# Computed replacements in a binder for an N-acetyltransferase

The target is an N-acetyltransferase from the Terrabacteria group, and the binder is a 75-residue miniprotein.

Target sequence: MRYISSKHIPTEELQKLYNDAGWFNYTYDLNKLNQAFSHSLYVLSVWDDTELIGLIRLVGDGISIVLIQDLLVKTKYQNQGIGSSLIDKVLKRYKDVMQIVCLTDNQENTKSFYKKRGLSHVSNYNVVAMAEIKPHI

Starting binder sequence: SPLSDEVIEIITKFQLRLFLILLNAESKEEREAAEDMVYNLKIIKRKGGATKEDLKEIAKEMDEVFPGKDFLELV

Structure prediction before any mutation:
């Protein structure tokens, strides 16, 4: 498997990966999804030859804040350490950034995954998250 | 869909410049970044569908990664 840092990923491969995860809200408008990728701070993808296996997509300025927006691994490749490799690589790359944040599933295994890497619930910093979330891109 | 002759020509120019960067790479980070871009262009070429506009965005990304190499001028 090969890890690649590039914001350009073929649209067919993005559609397959996001739909495999059930993230149809992102593939609703593929042109906007591609535009979101081009406006991202950093994208790290993992490939088996020409098949996209997974990716992590970051937004932010890379100095004061990095937001982990997407972390996806195709279902059949899960539980092989690929998701851990993706996040550990970007945490190393941005080890000096002031804030690293994500919004993630309210599941214990997902929370534990990020907590092991030093991300805490925002209430530990005496702040809250405020959001409006629309149904699709 | 097959890439146009214009798009293929631009990809070829990108690959040639990336090989020059590889020949002159002074750090592991620069070498690895150039190798990743070569691999990405291989994927783009095999998958097809890329437009000149897509190559402009790729060139902008490469110019951020390799300052002063002027990839956008090749488009």
């Amino acid at each position: 498997m090969r890890y690649i840092s590039s914001k350009h990923i073929p649209t067919e491969e993005l559609q397959k990966l996001y739909n495999d995860a059930g993230w149809f809200n992102y593939t609703y408008d593929l042109n906007k999804l591609n535009q979101a990728f081009s406006h991202s701070l950093y994208v790290l993808s993992v490939w088996d030859d020409t098949e996209l296996i997974g990716l992590i997509r970051l937004v932010g300025d890379g100095i004061s804040i990095v937001l982990i927006q997407d972390l996806l691994v195709k279902t059949k490749y899960q539980n092989q350490g690929i998701g851990s490799s993706l996040i550990d690589k970007v945490l190393k790359r941005y080890k000096d950034v002031m804030q690293i944040v994500c919004l993630t599933d309210n599941q214990e295994n997902t929370k534990s995954f990020y907590k092991k890497r030093g991300l805490s619930h925002v209430s530990n910093y005496n702040v809250v998250a405020m959001a409006e979330i629309k149904p699709h891109i | 869909s097959p890439l146009s002759d214009e798009v293929i020509e631009i990809i070829t120019k990108f690959q040639l410049r990336l090989f020059l960067i590889l020949l002159n790479a002074e750090s592991k980070e620069e070498r690895e970044a150039a190798e990743d871009m070569v691999y990405n262009l291989k994927i783009i070429k095999r998958k097809g569908g890329a437009t000149k506009e897509d190559l402009k965005e790729i060139a902008k990304e490469m110019d951020e990664v390799f300052p002063g190499k002027d990839f956008l001028e090749l488009v």

Every structure and every effect on binding given here comes from computation; none was measured.

## Helix 3 at His8 and helix 2 at Glu13

The first variant puts alanine in place of Asp54, on helix 3 of the binder. In the reference, at this point the starting design, Asp54 lies against the target's His8.

Model output for alanine in place of Asp54: strongly impaired binding to the target. The reference stands. The model does not settle on a reliable placement for this variant, so no new contacts can be read. Alanine is smaller and uncharged, and probably offers His8 less to rest against.

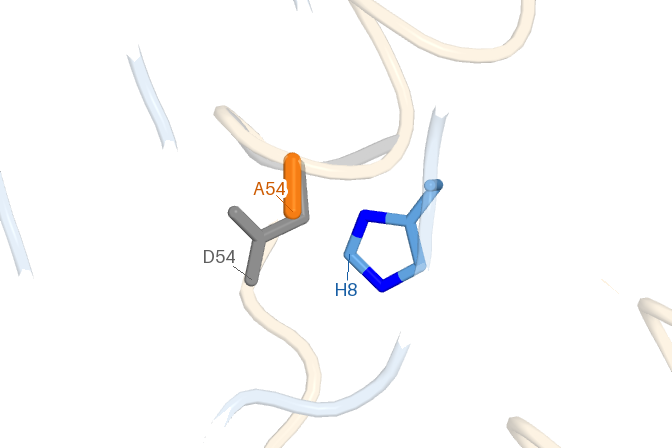
Alanine in place of Asp54, with the variant laid onto the earlier design's pose; the old side chain is gray, the new one orange and the target's His8 blue. Throughout, dashed lines are the polar contacts of just the one model drawn; some don't hold up in repeat predictions, and the text doesn't count them.

The next variant combines three replacements: histidine in place of Met37, glutamine in place of Lys47 and phenylalanine in place of Glu57. In the reference, Met37 on helix 2 only grazes the target's Ser5, and Glu57 on helix 3 only grazes Ser38. Lys47, near the end of helix 2, does much more. It lies against the target's Pro10, Glu13 and Thr50, forms a salt bridge with Glu13, and its side chain hydrogen-bonds to the backbone of Thr50.

The thing to know about this triple replacement is that it is predicted to weaken the interaction with the target greatly. The reference is kept. The binding pose is again uncertain. Glutamine has no charge to pair with Glu13, which may contribute, but the three changes cannot be separated.

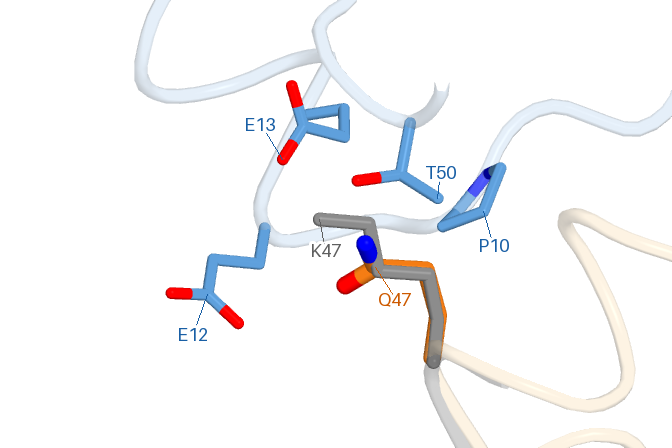
Glutamine in place of Lys47, shown with the target's Pro10, Glu12, Glu13 and Thr50.

## Helix 2 at Trp47 and helix 3 at Lys7

Here serine stands in place of Ile43, a helix 2 residue whose greasy side chain rests on the target's Pro10 and Trp47.

Note: serine in place of Ile43 is expected to leave the complex with the target about unchanged, so the reference remains. The model now docks the binder differently, and Ser43 has no lasting contact. Serine is small and polar, a poor substitute against Pro10 and Trp47, but the altered pose seems to make up for it.

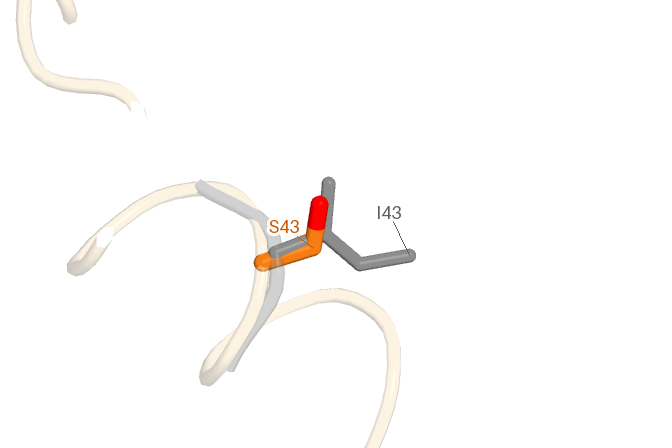
Serine in place of Ile43, with the old binder laid onto the new pose; no target residue is close enough to be drawn.

On helix 3, glutamine replaces Glu61. In the reference, the Glu61 side chain hydrogen-bonds to the target's Ser6 and to the backbone of Lys7, and it lies against both residues.

Binding to the target after glutamine in place of Glu61: sharply reduced, tentatively, in the model. The reference is not changed. No dependable pose emerges. Glutamine is close to glutamate in size and can still hydrogen-bond, so the likeliest loss is the negative charge beside the positively charged Lys7.

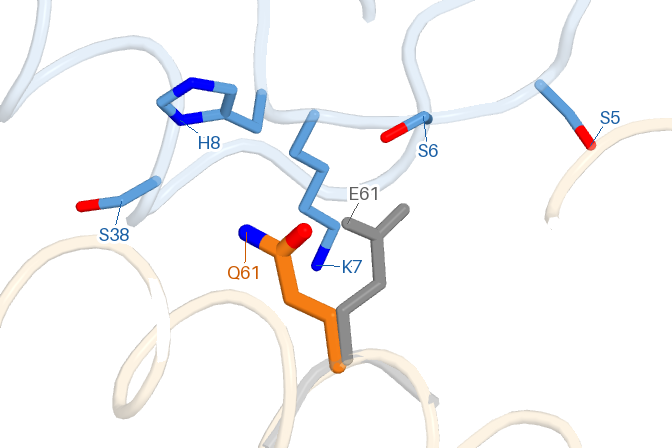
Glutamine in place of Glu61, with the variant laid onto the earlier design's pose, near the target's Ser5, Ser6, Lys7, His8 and Ser38.

Glutamate now takes the place of Asp54, the residue that rests on the target's His8. The charge is kept and the side chain grows by one carbon.

In the Glu54 variant, the predicted bond with the target is far weaker than in the reference, which is retained. The model cannot place the complex with confidence. Since the charge is unchanged, the extra length may be what fits badly beside His8.

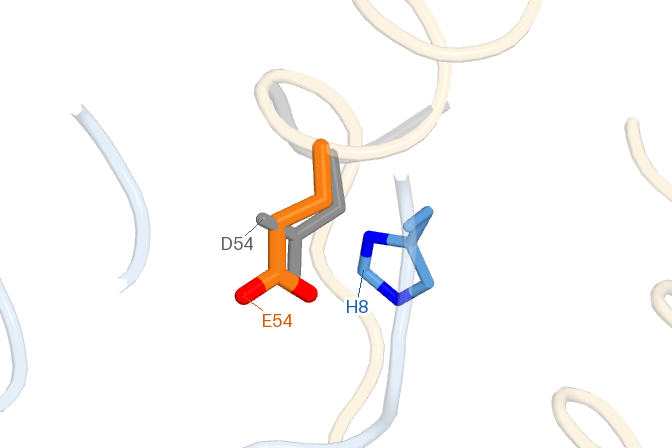
Glutamate in place of Asp54, with the variant laid onto the earlier design's pose, near the target's His8.

## Helix 2 at Arg2 and Ile4

This variant has tyrosine in place of Glu35, early in helix 2. In the reference, residue 35 holds the target's Arg2 through a hydrogen bond from its own backbone, not from its side chain.

Model output for tyrosine in place of Glu35: roughly unaltered binding to the target. The reference carries on. The pose shifts, and Tyr35 makes no lasting contact. The glutamate side chain had no listed role, which may be why its removal costs little.

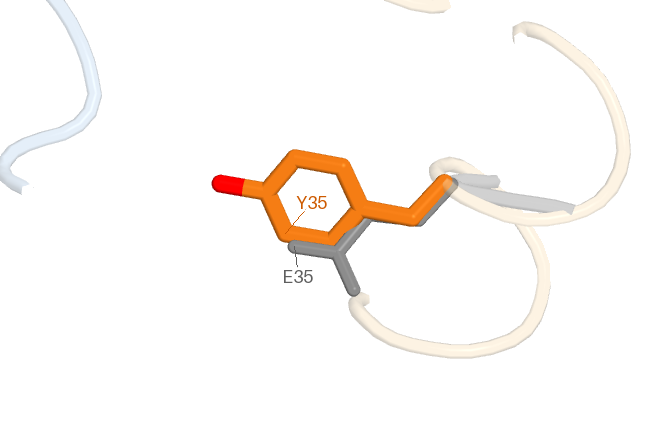
Tyrosine in place of Glu35, with the old binder laid onto the new pose; no target residue is close enough to be drawn.

One residue along, tyrosine replaces Asp36. This aspartate forms a salt bridge with the target's Arg2 and also lies against Ile4.

The thing to know about tyrosine in place of Asp36 is that it is predicted to leave the strength of the interaction much the same. The reference does not move. Tyrosine cannot form the salt bridge, and in the new pose it touches nothing steadily; the different docking presumably compensates.

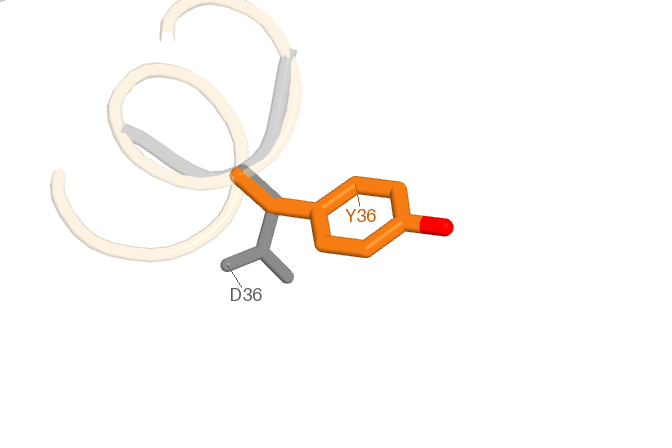
Tyrosine in place of Asp36, with the old binder laid onto the new pose; no target residue is close enough to be drawn.

## Helix 3 at Ser38 and helix 2 at His8

Tyrosine next replaces Glu57, which has only a slight contact with the target's Ser38.

Note: tyrosine in place of Glu57 is expected to leave the complex with the target about as it was, and the reference is retained. Tyr57 rests more fully on Ser38, as its larger side chain allows. Meanwhile, the binder's Glu64 loses its salt bridge with the target's Lys7, and the two changes may cancel out.

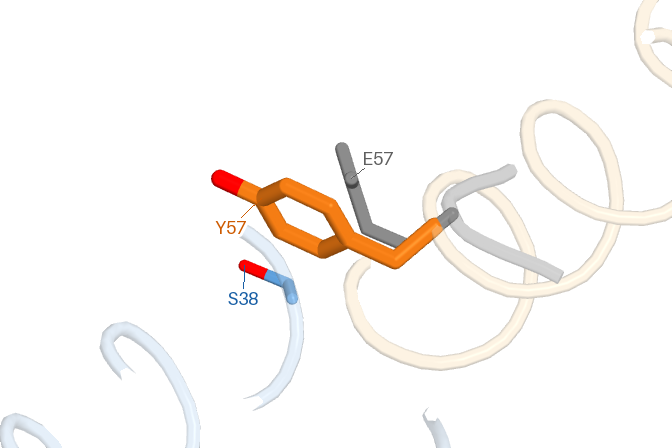
Tyrosine in place of Glu57, near the target's Ser38.

Back on helix 2, valine takes the place of Ile44, which sits against the target's His8.

Binding to the target after valine in place of Ile44: reduced, tentatively, according to the model. The reference holds. The pose is too uncertain to show what Val44 touches. Valine is one carbon shorter, so it may cover His8 less well.

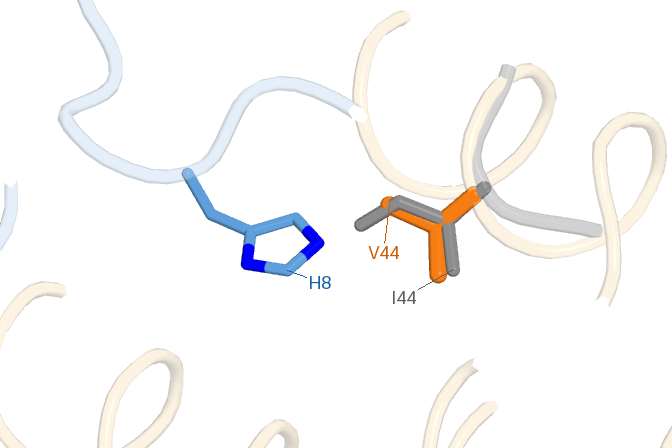
Valine in place of Ile44, with the variant laid onto the earlier design's pose, near the target's His8.

## The middle of helix 2

Lysine replaces Arg31, a helix 2 residue with no steady contact with the target.

In the Lys31 variant, the predicted bond with the target is far stronger than in the reference, and this variant becomes the new reference. Lys31 still touches nothing steadily. Elsewhere on the binder, Tyr39 now reaches the target's Asp49 and Ile43 reaches Thr50. In exchange, the backbone hydrogen bond from Glu35 to Arg2, the contact of Asp36 with Ile4 and the hydrogen bond of Asn40 to Ser6 are gone. Both side chains are positively charged, and these contacts do not explain so large a gain.

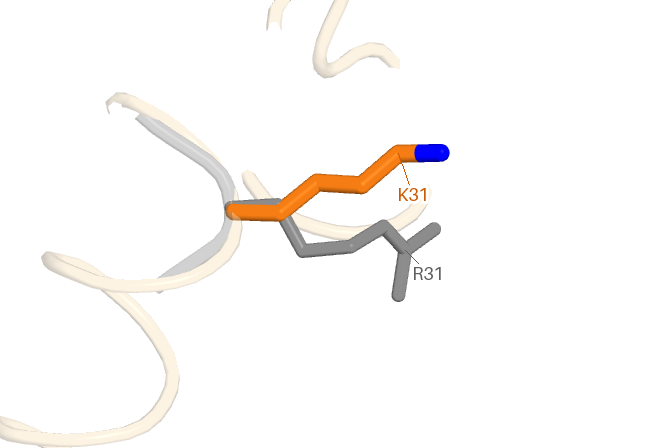
Lysine in place of Arg31, with the old binder laid onto the new pose; no target residue is close enough to be drawn.

Tyrosine then replaces Asn40, which in the new reference rests on the target's Ile4.

Model output for tyrosine in place of Asn40: improved binding to the target. The variant is carried forward as the reference. Tyr40 covers Ile4, Ser6 and Trp47, and its side chain hydrogen-bonds to the backbone of His8. The binder's Tyr39 trades Ile4 for Trp47, while Lys42 loses a salt bridge with Asp49 and Ile43 loses Pro10. A large aromatic side chain that can also hydrogen-bond plausibly suits this mixed surface better than asparagine.

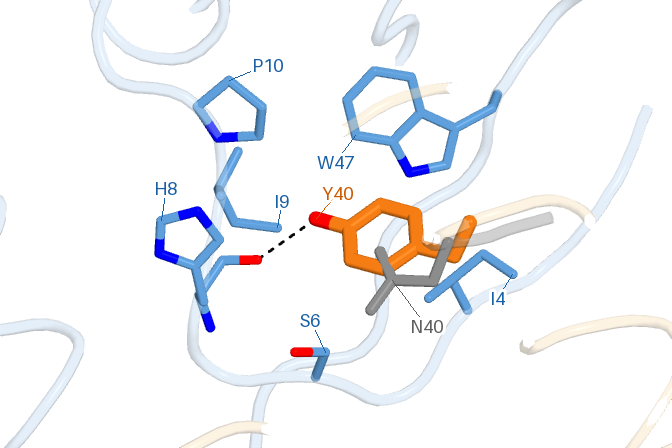
Tyrosine in place of Asn40, near the target's Ile4, Ser6, His8, Ile9, Pro10 and Trp47.

## Helix 3 at His8 and Pro10, with the start of helix 2

Leucine now stands in place of Asp54, still in contact with the target's His8 in the current reference.

The thing to know about leucine in place of Asp54 is that, on its own, it is predicted to weaken the interaction with the target greatly. The reference stays. Leu54 still meets His8, and Glu57 now does too. Ile44 moves from His8 to Pro10, and Tyr39 loses Trp47. These modest shifts do not account for the size of the drop.

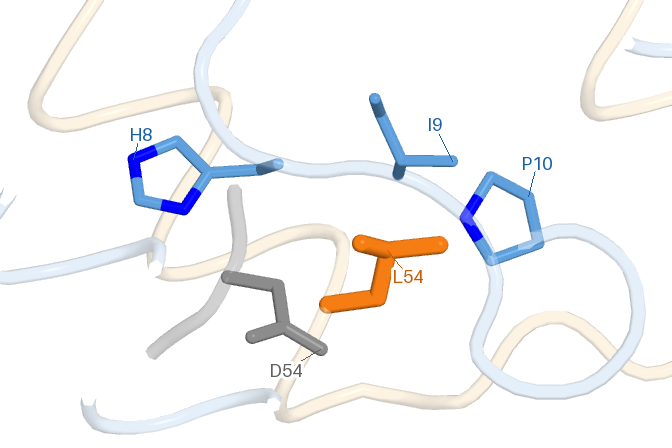
Leucine in place of Asp54, near the target's His8, Ile9 and Pro10.

Another variant makes that same replacement together with two more: glutamate in place of Asp36 and tyrosine in place of Met37. In the reference, Asp36 holds the target's Arg2 by a salt bridge, Met37 has no steady contact, and Asp54 lies on His8.

Note: this triple replacement is expected to strengthen the complex with the target, and it becomes the reference. Glu36 leaves Arg2 for Ile4 and Ser5, with side-chain hydrogen bonds to both the side chain and the backbone of Ser5. Tyr37 just grazes Ser6, and Leu54 covers His8 and Pro10. Ile44 gains Pro10, Arg46 gains a salt bridge with Asp49, and Lys47 gains contact with Glu12, whereas Tyr39 gives up Trp47 and Asp49. Leucine alone does not give this result, so the benefit seems to depend on the combination; the shares of Glu36 and Tyr37 remain unknown.

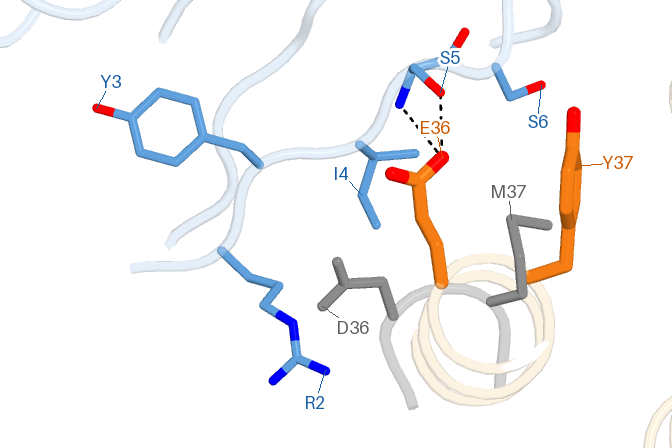
Glutamate in place of Asp36 and tyrosine in place of Met37, near the target's Arg2, Tyr3, Ile4, Ser5 and Ser6.

## The C-terminal loop and the two helices

Glutamate replaces Asp70, in the loop after helix 3, where the aspartate has no steady contact with the target.

Binding to the target after glutamate in place of Asp70: practically unchanged, tentatively, by the model's estimate. The reference continues. Glu70 touches nothing steadily either, and a like-charged swap away from the interface would be expected to matter little.

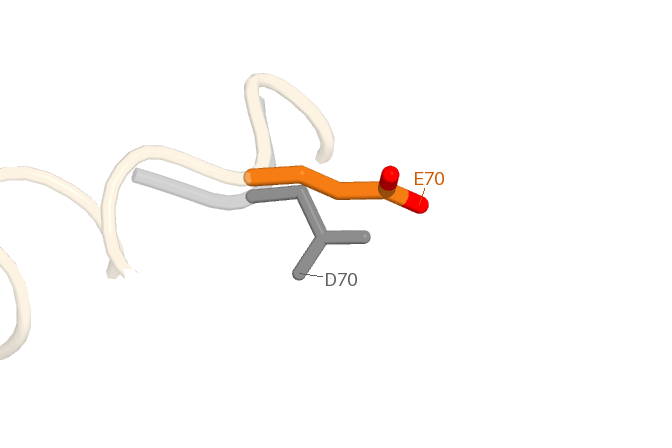
Glutamate in place of Asp70; no target residue is close enough to be drawn.

Three replacements come together next: leucine in place of Tyr39, tyrosine in place of Arg46 and glycine in place of Leu54. In the reference, Tyr39 rests on the target's Arg2, Arg46 forms a salt bridge with Asp49, and Leu54 covers His8 and Pro10.

In this variant, the predicted bond with the target is far weaker than in the reference, which is kept. The model gives no trustworthy pose. Tyrosine cannot replace the charge of Arg46, and glycine has no side chain to cover His8 and Pro10; either may contribute, but the effects cannot be divided.

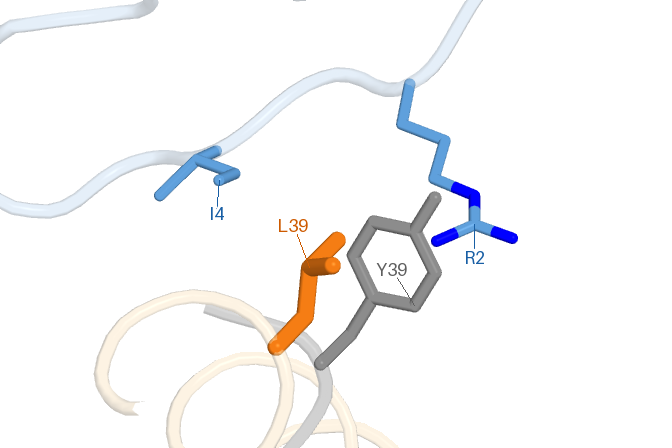
Leucine in place of Tyr39, near the target's Arg2 and Ile4.

Another triple variant has aspartate in place of Tyr39, lysine in place of Gly48 and tryptophan in place of Leu54. Tyr39 and Leu54 have the contacts just described, and Gly48, in the loop after helix 2, lightly touches the target's Glu12.

Model output for this triple replacement: impaired binding to the target. The reference is unchanged. Asp39 forms a salt bridge with Arg2, and Trp54 spreads over His8, Ile9 and Pro10, but Lys48 finds no steady partner. Arg46 gains Thr50, Lys47 gains a side-chain hydrogen bond to the backbone of Thr50, and Ile58 gains His8. Lys47 loses its contact and salt bridge with Glu12, which may count against the variant, though the contacts as a whole do not clearly explain the decline.

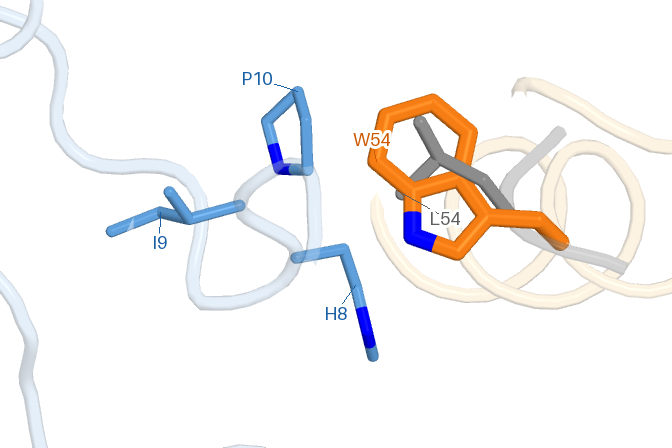
Tryptophan in place of Leu54, near the target's His8, Ile9 and Pro10.

## The complete interface

The best design overall carries Lys31, Glu36, Tyr37, Tyr40 and Leu54, and its predicted binding is far stronger than that of the starting design.

Final binder sequence: SPLSDEVIEIITKFQLRLFLILLNAESKEEKEAAEEYVYYLKIIKRKGGATKELLKEIAKEMDEVFPGKDFLELV

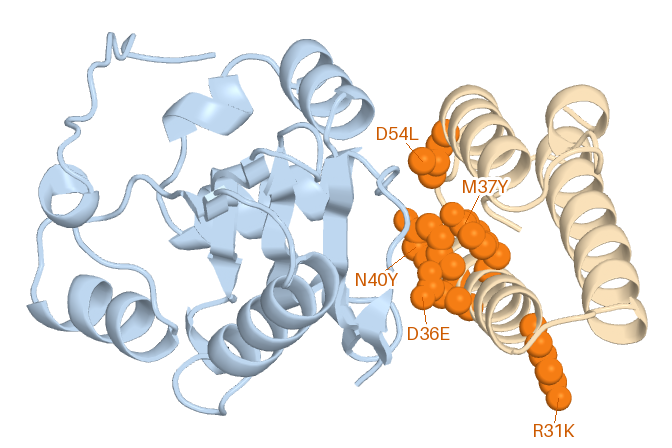
The whole final complex, with the target pale blue, the binder pale orange and the side chains that differ from the start shown as orange spheres.

## What this target wants from a binder

The predictions favor two neighboring helices that cover the target's N-terminal strand and the loop after it. The clearest lesson is at position 40, where tyrosine, tested alone, improves on asparagine by covering Ile4, Ser6 and Trp47. At position 61 they favor a negatively charged glutamate near Lys7, and at position 44 isoleucine over the shorter valine.

Position 54 depends on its surroundings. Alanine, glutamate and leucine each fail as single replacements for aspartate, yet leucine is favored alongside Glu36 and Tyr37, where it covers His8 and Pro10. Glycine and tryptophan there appear only in weaker combinations. Glutamate at position 36 reaches Ser5 in the best design, but its own share is untested.

Lysine at position 47, facing Glu12 and Glu13, and arginine at position 46, facing Asp49, are sensible to keep: positive charge suits these acidic residues, although the variants replacing them changed other positions too. Lysine at position 31 is strongly favored for reasons the contacts do not reveal. What the predictions advise against is removing the charge of Glu61, trimming Ile44, or altering position 54 without regard to its neighbors.